# Endoribonuclease YbeY and a two-helix minibinder, edit by edit

The target is the endoribonuclease YbeY from Actinomycetota.

Target sequence: MTIEVTNTSGRLVPSDEITSLLTFAMGQLNLNPECDLNVGFIDDDYMTQLHIKWMDEPGSTDVLSFPMDMPENEGDVVTLGDIMISPVFAADQARVAGHSAEDEIYILATHALLHIIGYDHADSAEERVMFALQEKIVENWKNK

Starting binder sequence: MSKEEERELRREMRREARKIIAPLTLAKQAVRAYMEAGGPSEEARELLESVIAALSIAIDIYSDILFGPRGGKAYQ

Computed backbone of the complex, before any changes:
């Protein structure tokens, strides 16, 4: 098991589901299951600190991804990076979007993994591809 | 040092940084919860704000170890 989940947010989070989802997502994306990936559930104070320092943006946010290494060949074992999620911020986003806090967290974790491996949403074509893929992965994971 | 040894050392350093950041974060949260509950005197409150600032600096240093070597990029 190479997905490590930590929680210093002070909130209950779906750690086991996130480990299961990201393991599934890595398989769907043809990543070696031995690749290292870390997920941190953090409070809004630490998220604000990271957001300011690494994005030069004020305030908290729902997720930040920190890519490290990219596999050059299928089967390469690398350290993919870190995913940092604020469950408090995510819960507020979920309320606005009209779905559960857990569903928001699933989408955010998958979204961050796609960023780590090089997906982006700089234009509307990239956005459609990335968002369709992250929805498909979460939906397929929920259905088995 | 071989490339694989450097990679493993880097993985270990990142793991240790995460292990250190977590209790610092929890300490900050505990101090703030105590202050919000009205626990300290006004003089003690000023000192505890300095403790929070020191914890924030320590967290920043270890966050640099954790995230800094990749050219400082993050995505939202």
């Amino acid at each position: 098991m190479t997905i490590e989940v930590t929680n210093t947010s002070g909130r209950l989070v779906p750690s086991d589901e996130i480990t299961s989802l990201l393991t599934f997502a890595m398989g769907q994306l043809n990543l070696n299951p031995e690749c290292d990936l870390n997920v941190g559930f953090i409070d809004d104070d630490y998220m604000t600190q990271l957001h300011i320092k690494w994005m030069d943006e004020p305030g908290s946010t729902d997720v930040l991804s920190f890519p490290m290494d990219m596999p050059e060949n299928e089967g390469d074992v690398v350290t993919l990076g870190d995913i940092m999620i604020s469950p408090v911020f995510a819960a507020d986003q979920a309320r606005v979007a009209g779905h559960s806090a857990e569903d928001e967290i699933y989408i955010l974790a998958t979204h961050a993994l796609l960023h780590i491996i090089g997906y982006d949403h700089a234009d509307s074509a990239e956005e459609r591809v990335m968002f369709a893929l992250q929805e498909k992965i979460v939906e397929n994971w929920k259905n088995k | 040092m071989s490339k694989e040894e450097e990679r493993e050392l880097r993985r270990e350093m990142r793991r240790e940084a995460r292990k250190i950041i977590a209790p610092l974060t929890l300490a900050k949260q505990a101090v703030r919860a105590y202050m919000e509950a009205g626990g300290p005197s006004e003089e003690a409150r000023e000192l505890l704000e300095s403790v929070i600032a020191a914890l924030s600096i320590a967290i920043d240093i270890y966050s640099d170890i954790l995230f800094g070597p990749r050219g400082g990029k993050a995505y939202q």

The structures here are computed, and so are the verdicts on binding: treat both as model predictions, not as laboratory results.

## 1. Y75W

Y75 sits in the binder's C-terminal loop. It pairs backbone to backbone with the target's S65, and its ring packs on the target's P67 and H115. The edit swaps one large aromatic side chain for another.

There is reason to expect that Y75W makes binding to the target neither stronger nor weaker, so the parent sequence stays as it was. In the model, W75 keeps the S65 pairing and the packing on P67 and H115, and it also reaches the target's D120. The likely reason for the tie is that either flat aromatic ring can cover this patch.

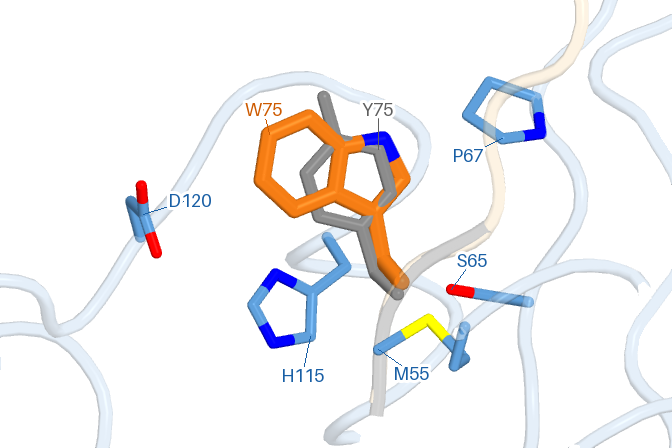
Close-up of Y75W with the target's M55, S65, P67, H115 and D120; the old side chain is gray, the new one orange and the target's residues blue. In every panel, a dashed line is a polar contact in that particular model; the text goes by what most predictions agree on, which may be fewer bonds.

## 2. M13R

M13 is on the binder's first helix and has no lasting contact with the target. The edit replaces a flexible hydrophobic side chain with a long, positively charged one.

For binding to the target, M13R is predicted to be neutral, and it isn't carried forward. R13 finds no partner on the target either. That fits a position too remote for its side chain to matter much to the interface.

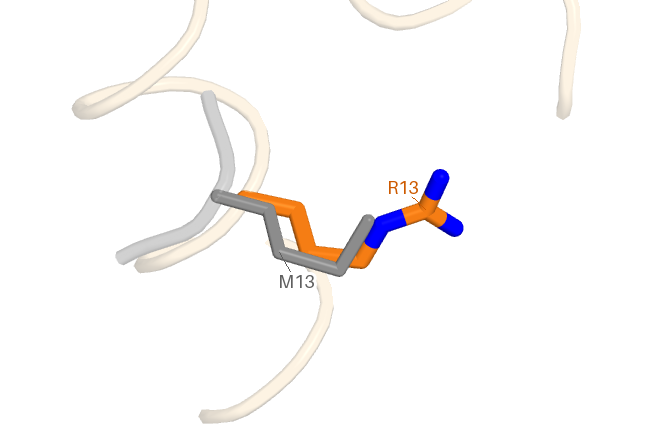
Close-up of M13R, with no target residue close enough to be drawn.

## 3. R11K + L26R + K28L + D60Y

Three of these edits are on the first helix. R11 forms a salt bridge with the target's D36, L26 packs on T8, and K28 forms a salt bridge with D45. The fourth, D60 on the second helix, forms a salt bridge with the target's K53. R11K keeps its positive charge, L26R adds one, and K28L and D60Y each remove a charge.

When the four edits are applied together, contact with the target should weaken, and by a large margin. The parent sequence stands. The model can't settle on a reliable placement for this variant, so there are no new contacts to read. Losing the charges opposite D45 and K53 may contribute, but nothing here separates the four edits.

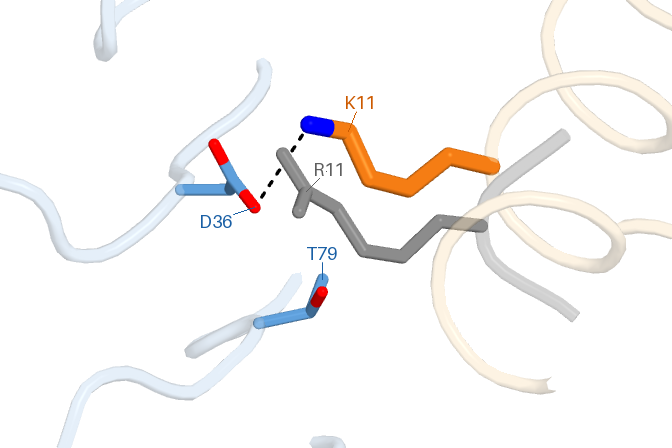
Close-up of R11K with the target's D36 and T79.

## 4. T25V + R32Q + D64E

On the first helix, T25 packs on the target's T8 and R32 forms a salt bridge with D45. On the second, D64 forms a salt bridge with K53. The edits make position 25 more hydrophobic, make position 32 neutral but still polar, and lengthen the acid at 64.

The binder bearing these three edits performs like the running best in the predictions, and none of them is kept. V25 now packs on Y46 instead of T8, Q32 holds D45 through a hydrogen bond, and E64 keeps the K53 salt bridge while also packing on W54. Each position keeps some contact with the target, which probably explains the even result.

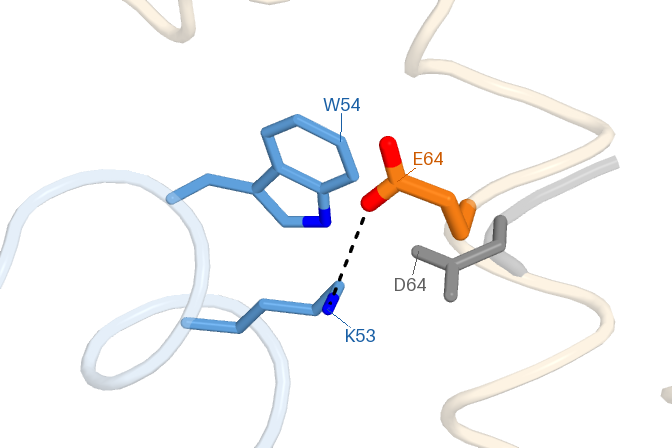
Close-up of D64E with the target's K53 and W54.

## 5. R18Q + I21V + R32M + A74V

R18, on the first helix, packs on the target's N38 and forms a salt bridge with D82. On the same helix, I21 packs on Y46 and R32 forms a salt bridge with D45. A74, in the C-terminal loop, packs on M55 and F66. Two edits remove positive charges, one trims a hydrophobic side chain, and one enlarges a small one.

Of the two, the running best and this variant, the better binder of the target is predicted to be the running best, by a wide margin. The parent sequence is unchanged. Q18 has only marginal contact with the target, and M32 packs on D45 without a charge to offer it. V21 still packs on Y46, and V74 touches more of the target than A74 did. The likelier cost is the two lost arginines, each of which faced an acid, though the edits were never tested apart.

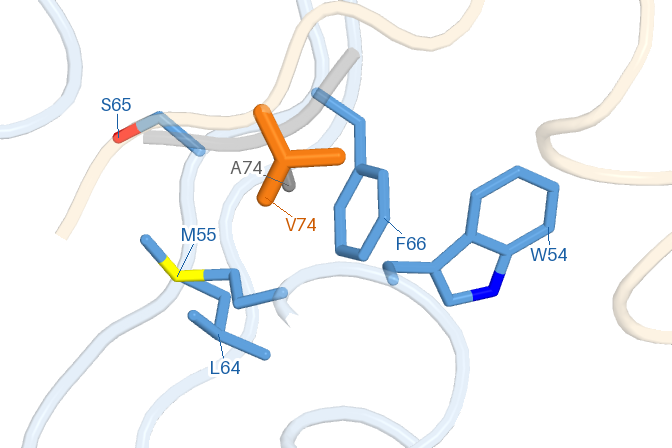
Close-up of A74V with the target's W54, M55, L64, S65 and F66.

## 6. V31T

V31 is on the first helix and makes no lasting contact with the target. Threonine is similar in size but more polar.

There is reason to expect that V31T makes binding to the target neither stronger nor weaker, and the parent sequence keeps its valine. T31 makes no steady contact either, so a small change in polarity here probably goes unnoticed by the target.

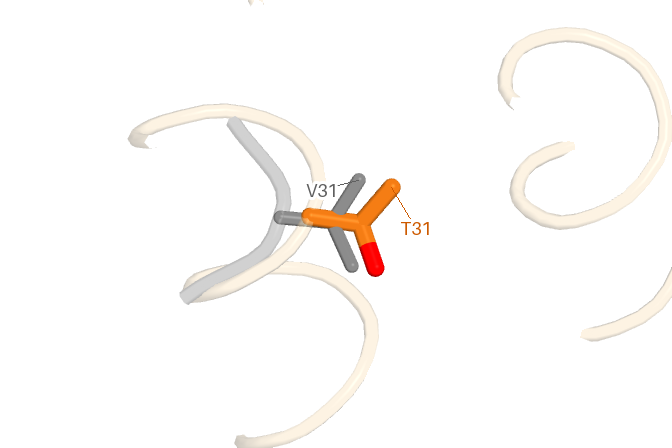
Close-up of V31T, with no target residue close enough to be drawn.

## 7. L66N

L66 is near the end of the second helix, where it only grazes the target's D82. The edit replaces a greasy side chain with a polar one of similar size.

For binding to the target, L66N is predicted to be beneficial, and it becomes part of the parent sequence. N66 forms a hydrogen bond with D82. Nearby, the binder's R18 exchanges its salt bridge with D82 for one with the target's E4, and Q76 now packs on M55. A polar side chain is a more natural neighbor for an acid than leucine is, which likely helps in this setting.

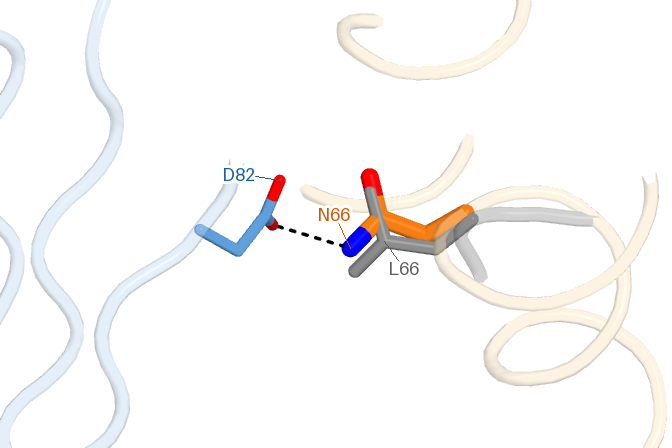
Close-up of L66N with the target's D82.

## 8. L47E + D64E + R70G

L47, on the second helix, has no steady contact with the target. D64, further along, forms the salt bridge with K53. R70, in the loop after the helix, only brushes P67. The edits add a negative charge at 47, lengthen the acid at 64, and remove a long charged side chain at 70.

When these edits are applied together, contact with the target should strengthen, and all three are carried forward. E64 holds K53 and also packs on W54, E47 still touches nothing, and G70 lies loosely against P67 and M68. The longer acid may help by reaching both K53 and W54, but D64E was also present in an earlier variant that only tied, so the gain can't be pinned on it.

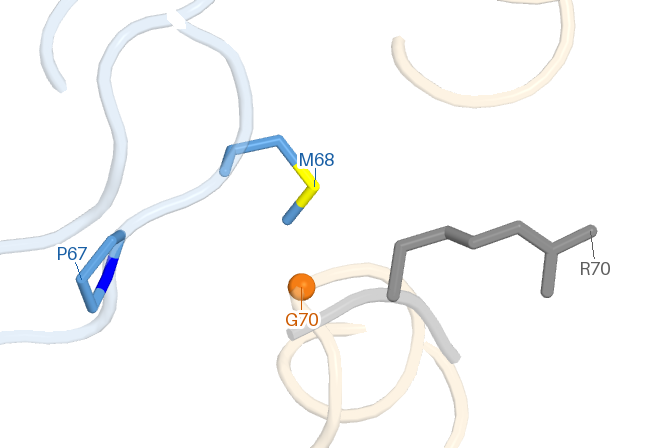
Close-up of R70G with the target's P67 and M68.

## 9. Q29H + F67L + G68R

Q29, on the first helix, hydrogen-bonds to the backbone of the target's T8 and to D43, and packs on D43. F67, on the second helix, packs on L50, W54, F66, D82 and M84. Its neighbor G68 comes only slightly close to W54. The edits change a polar side chain, replace an aromatic ring with a smaller hydrophobic group, and put a bulky charge where there was no side chain.

The binder bearing these edits is predicted to underperform the running best by a wide margin, and the parent sequence stays. H29 loses all steady contact, L67 no longer packs on L50 or M84, and R68 gains nothing firm. The smaller, non-aromatic L67 probably fills its site less well, though the loss at position 29 may matter as much.

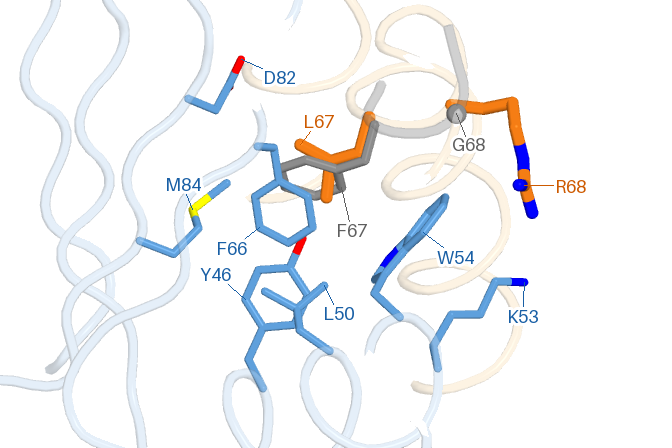
Close-up of F67L and G68R with the target's Y46, L50, K53, W54, F66, D82 and M84.

## 10. N66L

The parent sequence now has N66, hydrogen-bonded to the target's D82. This edit restores the original leucine while leaving everything else in place.

Of the two, the running best and the N66L variant, the better binder of the target is predicted to be the running best, so N66 stays. L66 is back to grazing D82. R18 returns to its salt bridge with D82 and gives up E4, and T25 no longer packs on Y46. This agrees with the earlier L66N result: in this background, a polar side chain beside D82 seems to suit the site better.

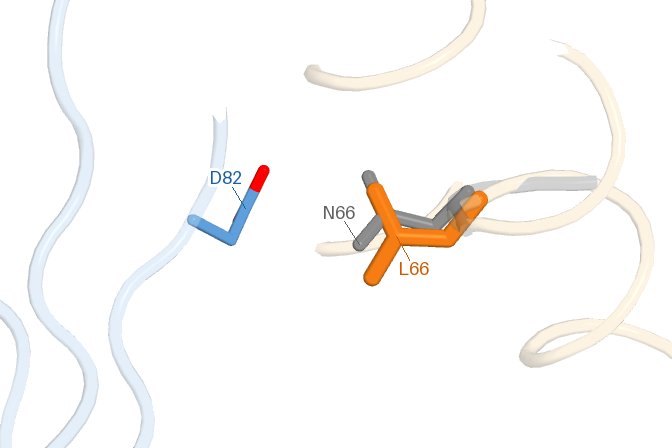
Close-up of N66L with the target's D82.

## 11. R7Y + S63F + E64F + F67W

R7, early in the first helix, lies loosely near the target's D69 and V78. On the second helix, S63 hydrogen-bonds to W54, E64 forms a salt bridge with K53 and packs on W54, and F67 packs on L50, W54, F66, D82 and M84. Every edit installs an aromatic side chain.

There is reason to expect that this combination makes binding to the target far weaker, and none of it is kept. The new rings do make contact: Y7 packs on D69 and V78, F63 on L50, W54 and F66, and F64 on W54. W67, however, loses L50, D82 and M84. More aromatic contact evidently doesn't guarantee a better prediction, and the lost charge opposite K53 is one plausible cost among several.

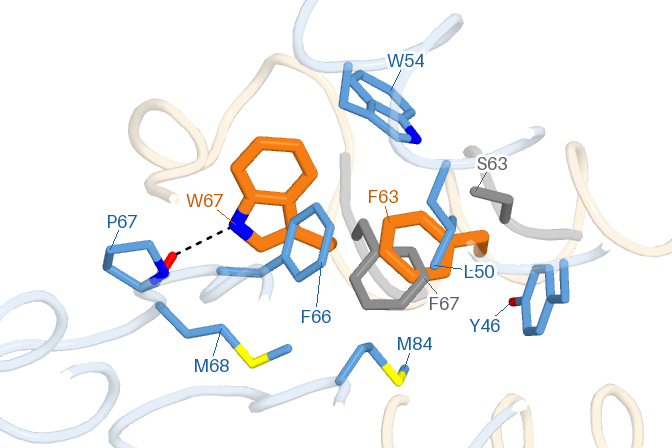
Close-up of F67W and S63F with the target's Y46, L50, W54, F66, P67, M68 and M84.

## 12. Y75Q

Y75 still pairs with S65 through its backbone and packs its ring on P67 and H115. Glutamine is polar and has no ring.

For binding to the target, Y75Q is predicted to be detrimental, and the parent sequence keeps its tyrosine. Q75 retains the backbone bonds to S65 and the packing on H115 but loses P67. As the backbone bonds survive, the missing aromatic surface is the likely cause, which also fits the tie seen with tryptophan.

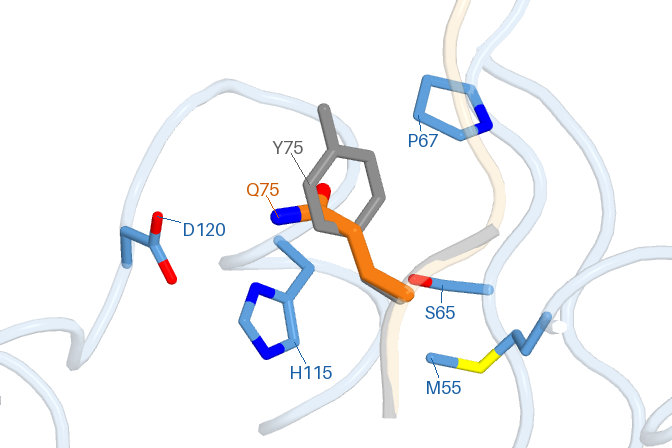
Close-up of Y75Q with the target's M55, S65, P67, H115 and D120.

## 13. K28D + I59F + E64L

K28, on the first helix, forms a salt bridge with the target's D45 and packs on it. On the second helix, I59 packs on Y46 and Q49, while E64 forms a salt bridge with K53 and packs on W54. The edits reverse a charge, enlarge a hydrophobic side chain, and remove an acid.

When these edits are applied, contact with the target should weaken sharply. The parent sequence stays. The model gives no trustworthy placement, so the new contacts can't be read. K28D would put one negative charge opposite another, a likely contributor, but the three edits can't be separated.

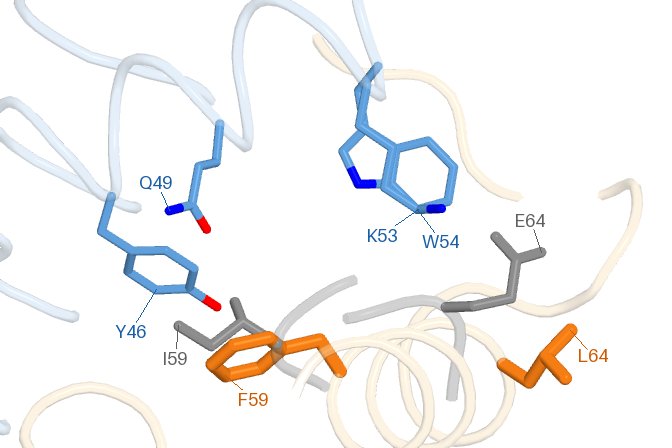
Close-up of I59F and E64L with the target's Y46, Q49, K53 and W54.

## 14. T25S + Q29Y + R32E

All three positions are on the first helix. T25 packs on the target's Y46, Q29 hydrogen-bonds to D43 and to the backbone of T8, and R32 forms a salt bridge with D45. The edits shrink one side chain, turn another into a large aromatic, and reverse a charge.

The binder bearing these edits is predicted to underperform the running best by a wide margin, and none is carried forward. The whole binder shifts on the target. Y29 keeps its bond to the T8 backbone and packs on T8, S9 and G10, but loses D43. S25 has little contact, and E32 has none that lasts. A negative charge at 32 is poorly matched to D45, which may be part of the problem.

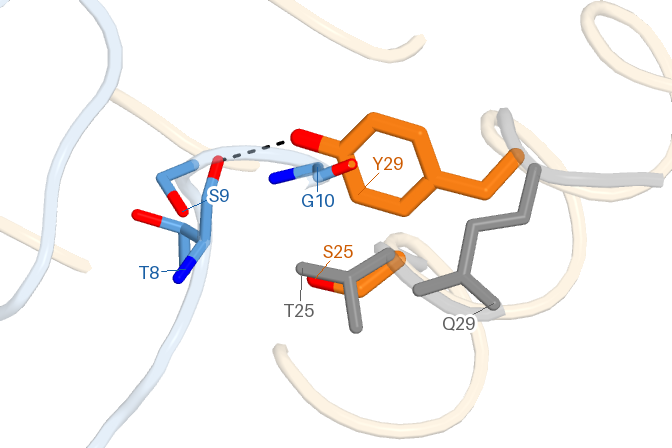
Close-up of Q29Y and T25S, with the old binder laid onto the new pose and the target's T8, S9 and G10 drawn.

## 15. G72S

G72 is in the C-terminal loop and only skims the target's W54. Serine adds a small polar side chain.

Of the two, the running best and the G72S variant, the better binder of the target is predicted to be the running best, and the glycine stays. S72 does gain a hydrogen bond to the backbone of P67, while Y75 loses one of its backbone bonds to S65. That trade may matter, but the contacts alone don't clearly explain the drop.

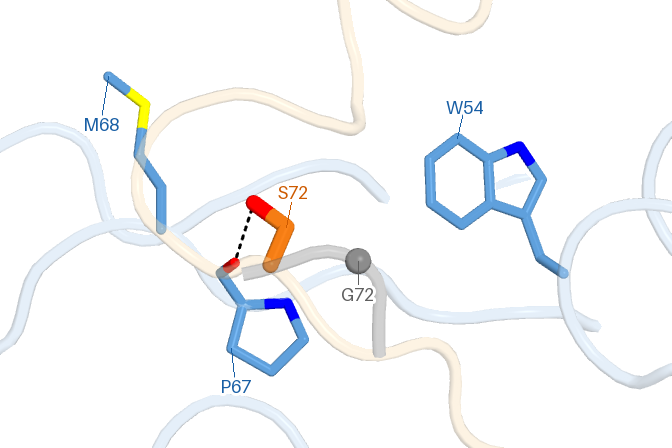
Close-up of G72S with the target's W54, P67 and M68.

## 16. R14A + T25V + N66L + P69L

On the first helix, R14 packs on the target's M68 and forms a salt bridge with D82, and T25 packs on Y46. At the end of the second helix, N66 hydrogen-bonds to D82 and P69 packs on M68. The edits remove a charge, make position 25 more hydrophobic, restore the leucine at 66, and replace a proline with leucine.

There is reason to expect that this combination makes binding to the target stronger, and all four edits join the parent sequence. A14 and L69 both pack on M68, V25 stays on Y46, and L66 only grazes D82. R18 moves its salt bridge from E4 to D82, which may offset the loss of R14's charge. N66L was predicted to hurt on its own, so its effect seems to depend on its companions, and no single edit can claim the gain.

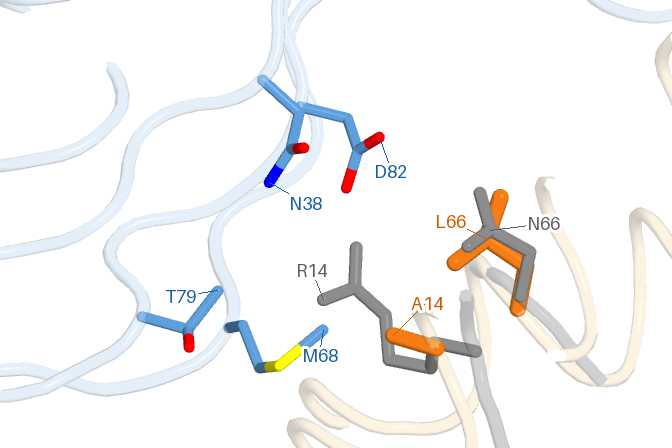
Close-up of R14A and N66L with the target's N38, M68, T79 and D82.

## 17. F67W + G70Q + K73M

F67, on the second helix, packs on L50, W54, F66, D82 and M84. In the loop, G70 lies loosely against P67 and M68, and K73 passes near S65, F66 and P67. The edits enlarge an aromatic, add a polar side chain, and replace a positive charge with a hydrophobic group.

For binding to the target, this combination is predicted to be detrimental, and the parent sequence stands. W67 keeps every contact of F67 and adds a hydrogen bond to D82, Q70 packs on M68, and M73 stays as loosely placed as K73. Elsewhere, S63 loses its bond to Y46 and E64 its packing on K53. The contacts don't offer a convincing explanation.

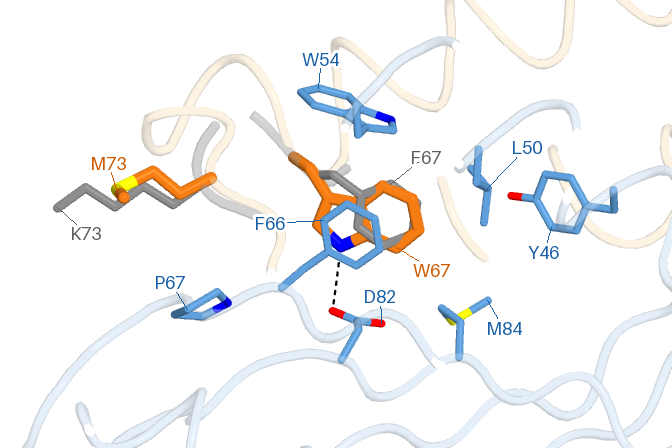
Close-up of F67W and K73M with the target's Y46, L50, W54, F66, P67, D82 and M84.

## The overall best

The best design is the parent sequence left standing after the last variant. It differs from the start by R14A, T25V, L47E, D64E, P69L and R70G, and is predicted to bind far better than the start.

Final binder sequence: MSKEEERELRREMAREARKIIAPLVLAKQAVRAYMEAGGPSEEAREELESVIAALSIAIDIYSEILFGLGGGKAYQ

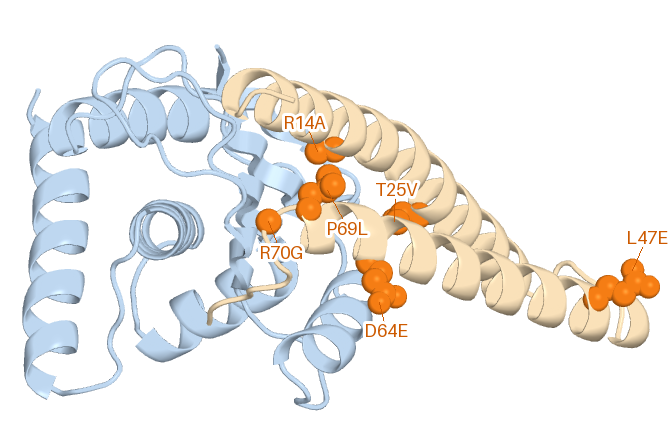
The whole final complex, with the target pale blue, the binder pale orange, and the side chains that differ from the start shown as orange spheres.

## What YbeY wants from a binder

The predictions favor a positively charged first helix facing the target's acids. In the final model, R10 meets D69, R11 meets D36, R18 meets D82, and K28 and R32 meet D45. Variants that reverse the charge at 28 or 32 fare far worse, always alongside other edits, while a neutral, polar glutamine at 32 appears in a variant that ties.

On the second helix, position 64 favors an acid that can hold K53, and glutamate also reaches W54. Position 67 favors phenylalanine against L50, W54, F66 and M84. Every variant that changes it is predicted to do worse, though never with that edit alone.

In the loop, position 75 has the clearest evidence, since both of its edits were tried singly: it favors an aromatic ring, either tyrosine or tryptophan, over P67 and H115. Glycine is favored over serine at 72.

Some positions depend on context. Asparagine at 66 helps in one background, yet leucine returns there as part of the best design. That design also has small or hydrophobic side chains at 14, 25 and 69, touching M68 and Y46. Positions 13 and 31 lie away from the target and tolerate the changes tried.

What the predictions advise against is taking charges away from the acids and K53, or stripping the aromatic ring from position 75. They also suggest not judging an edit by its contact count, because several variants gain contacts and still fall behind.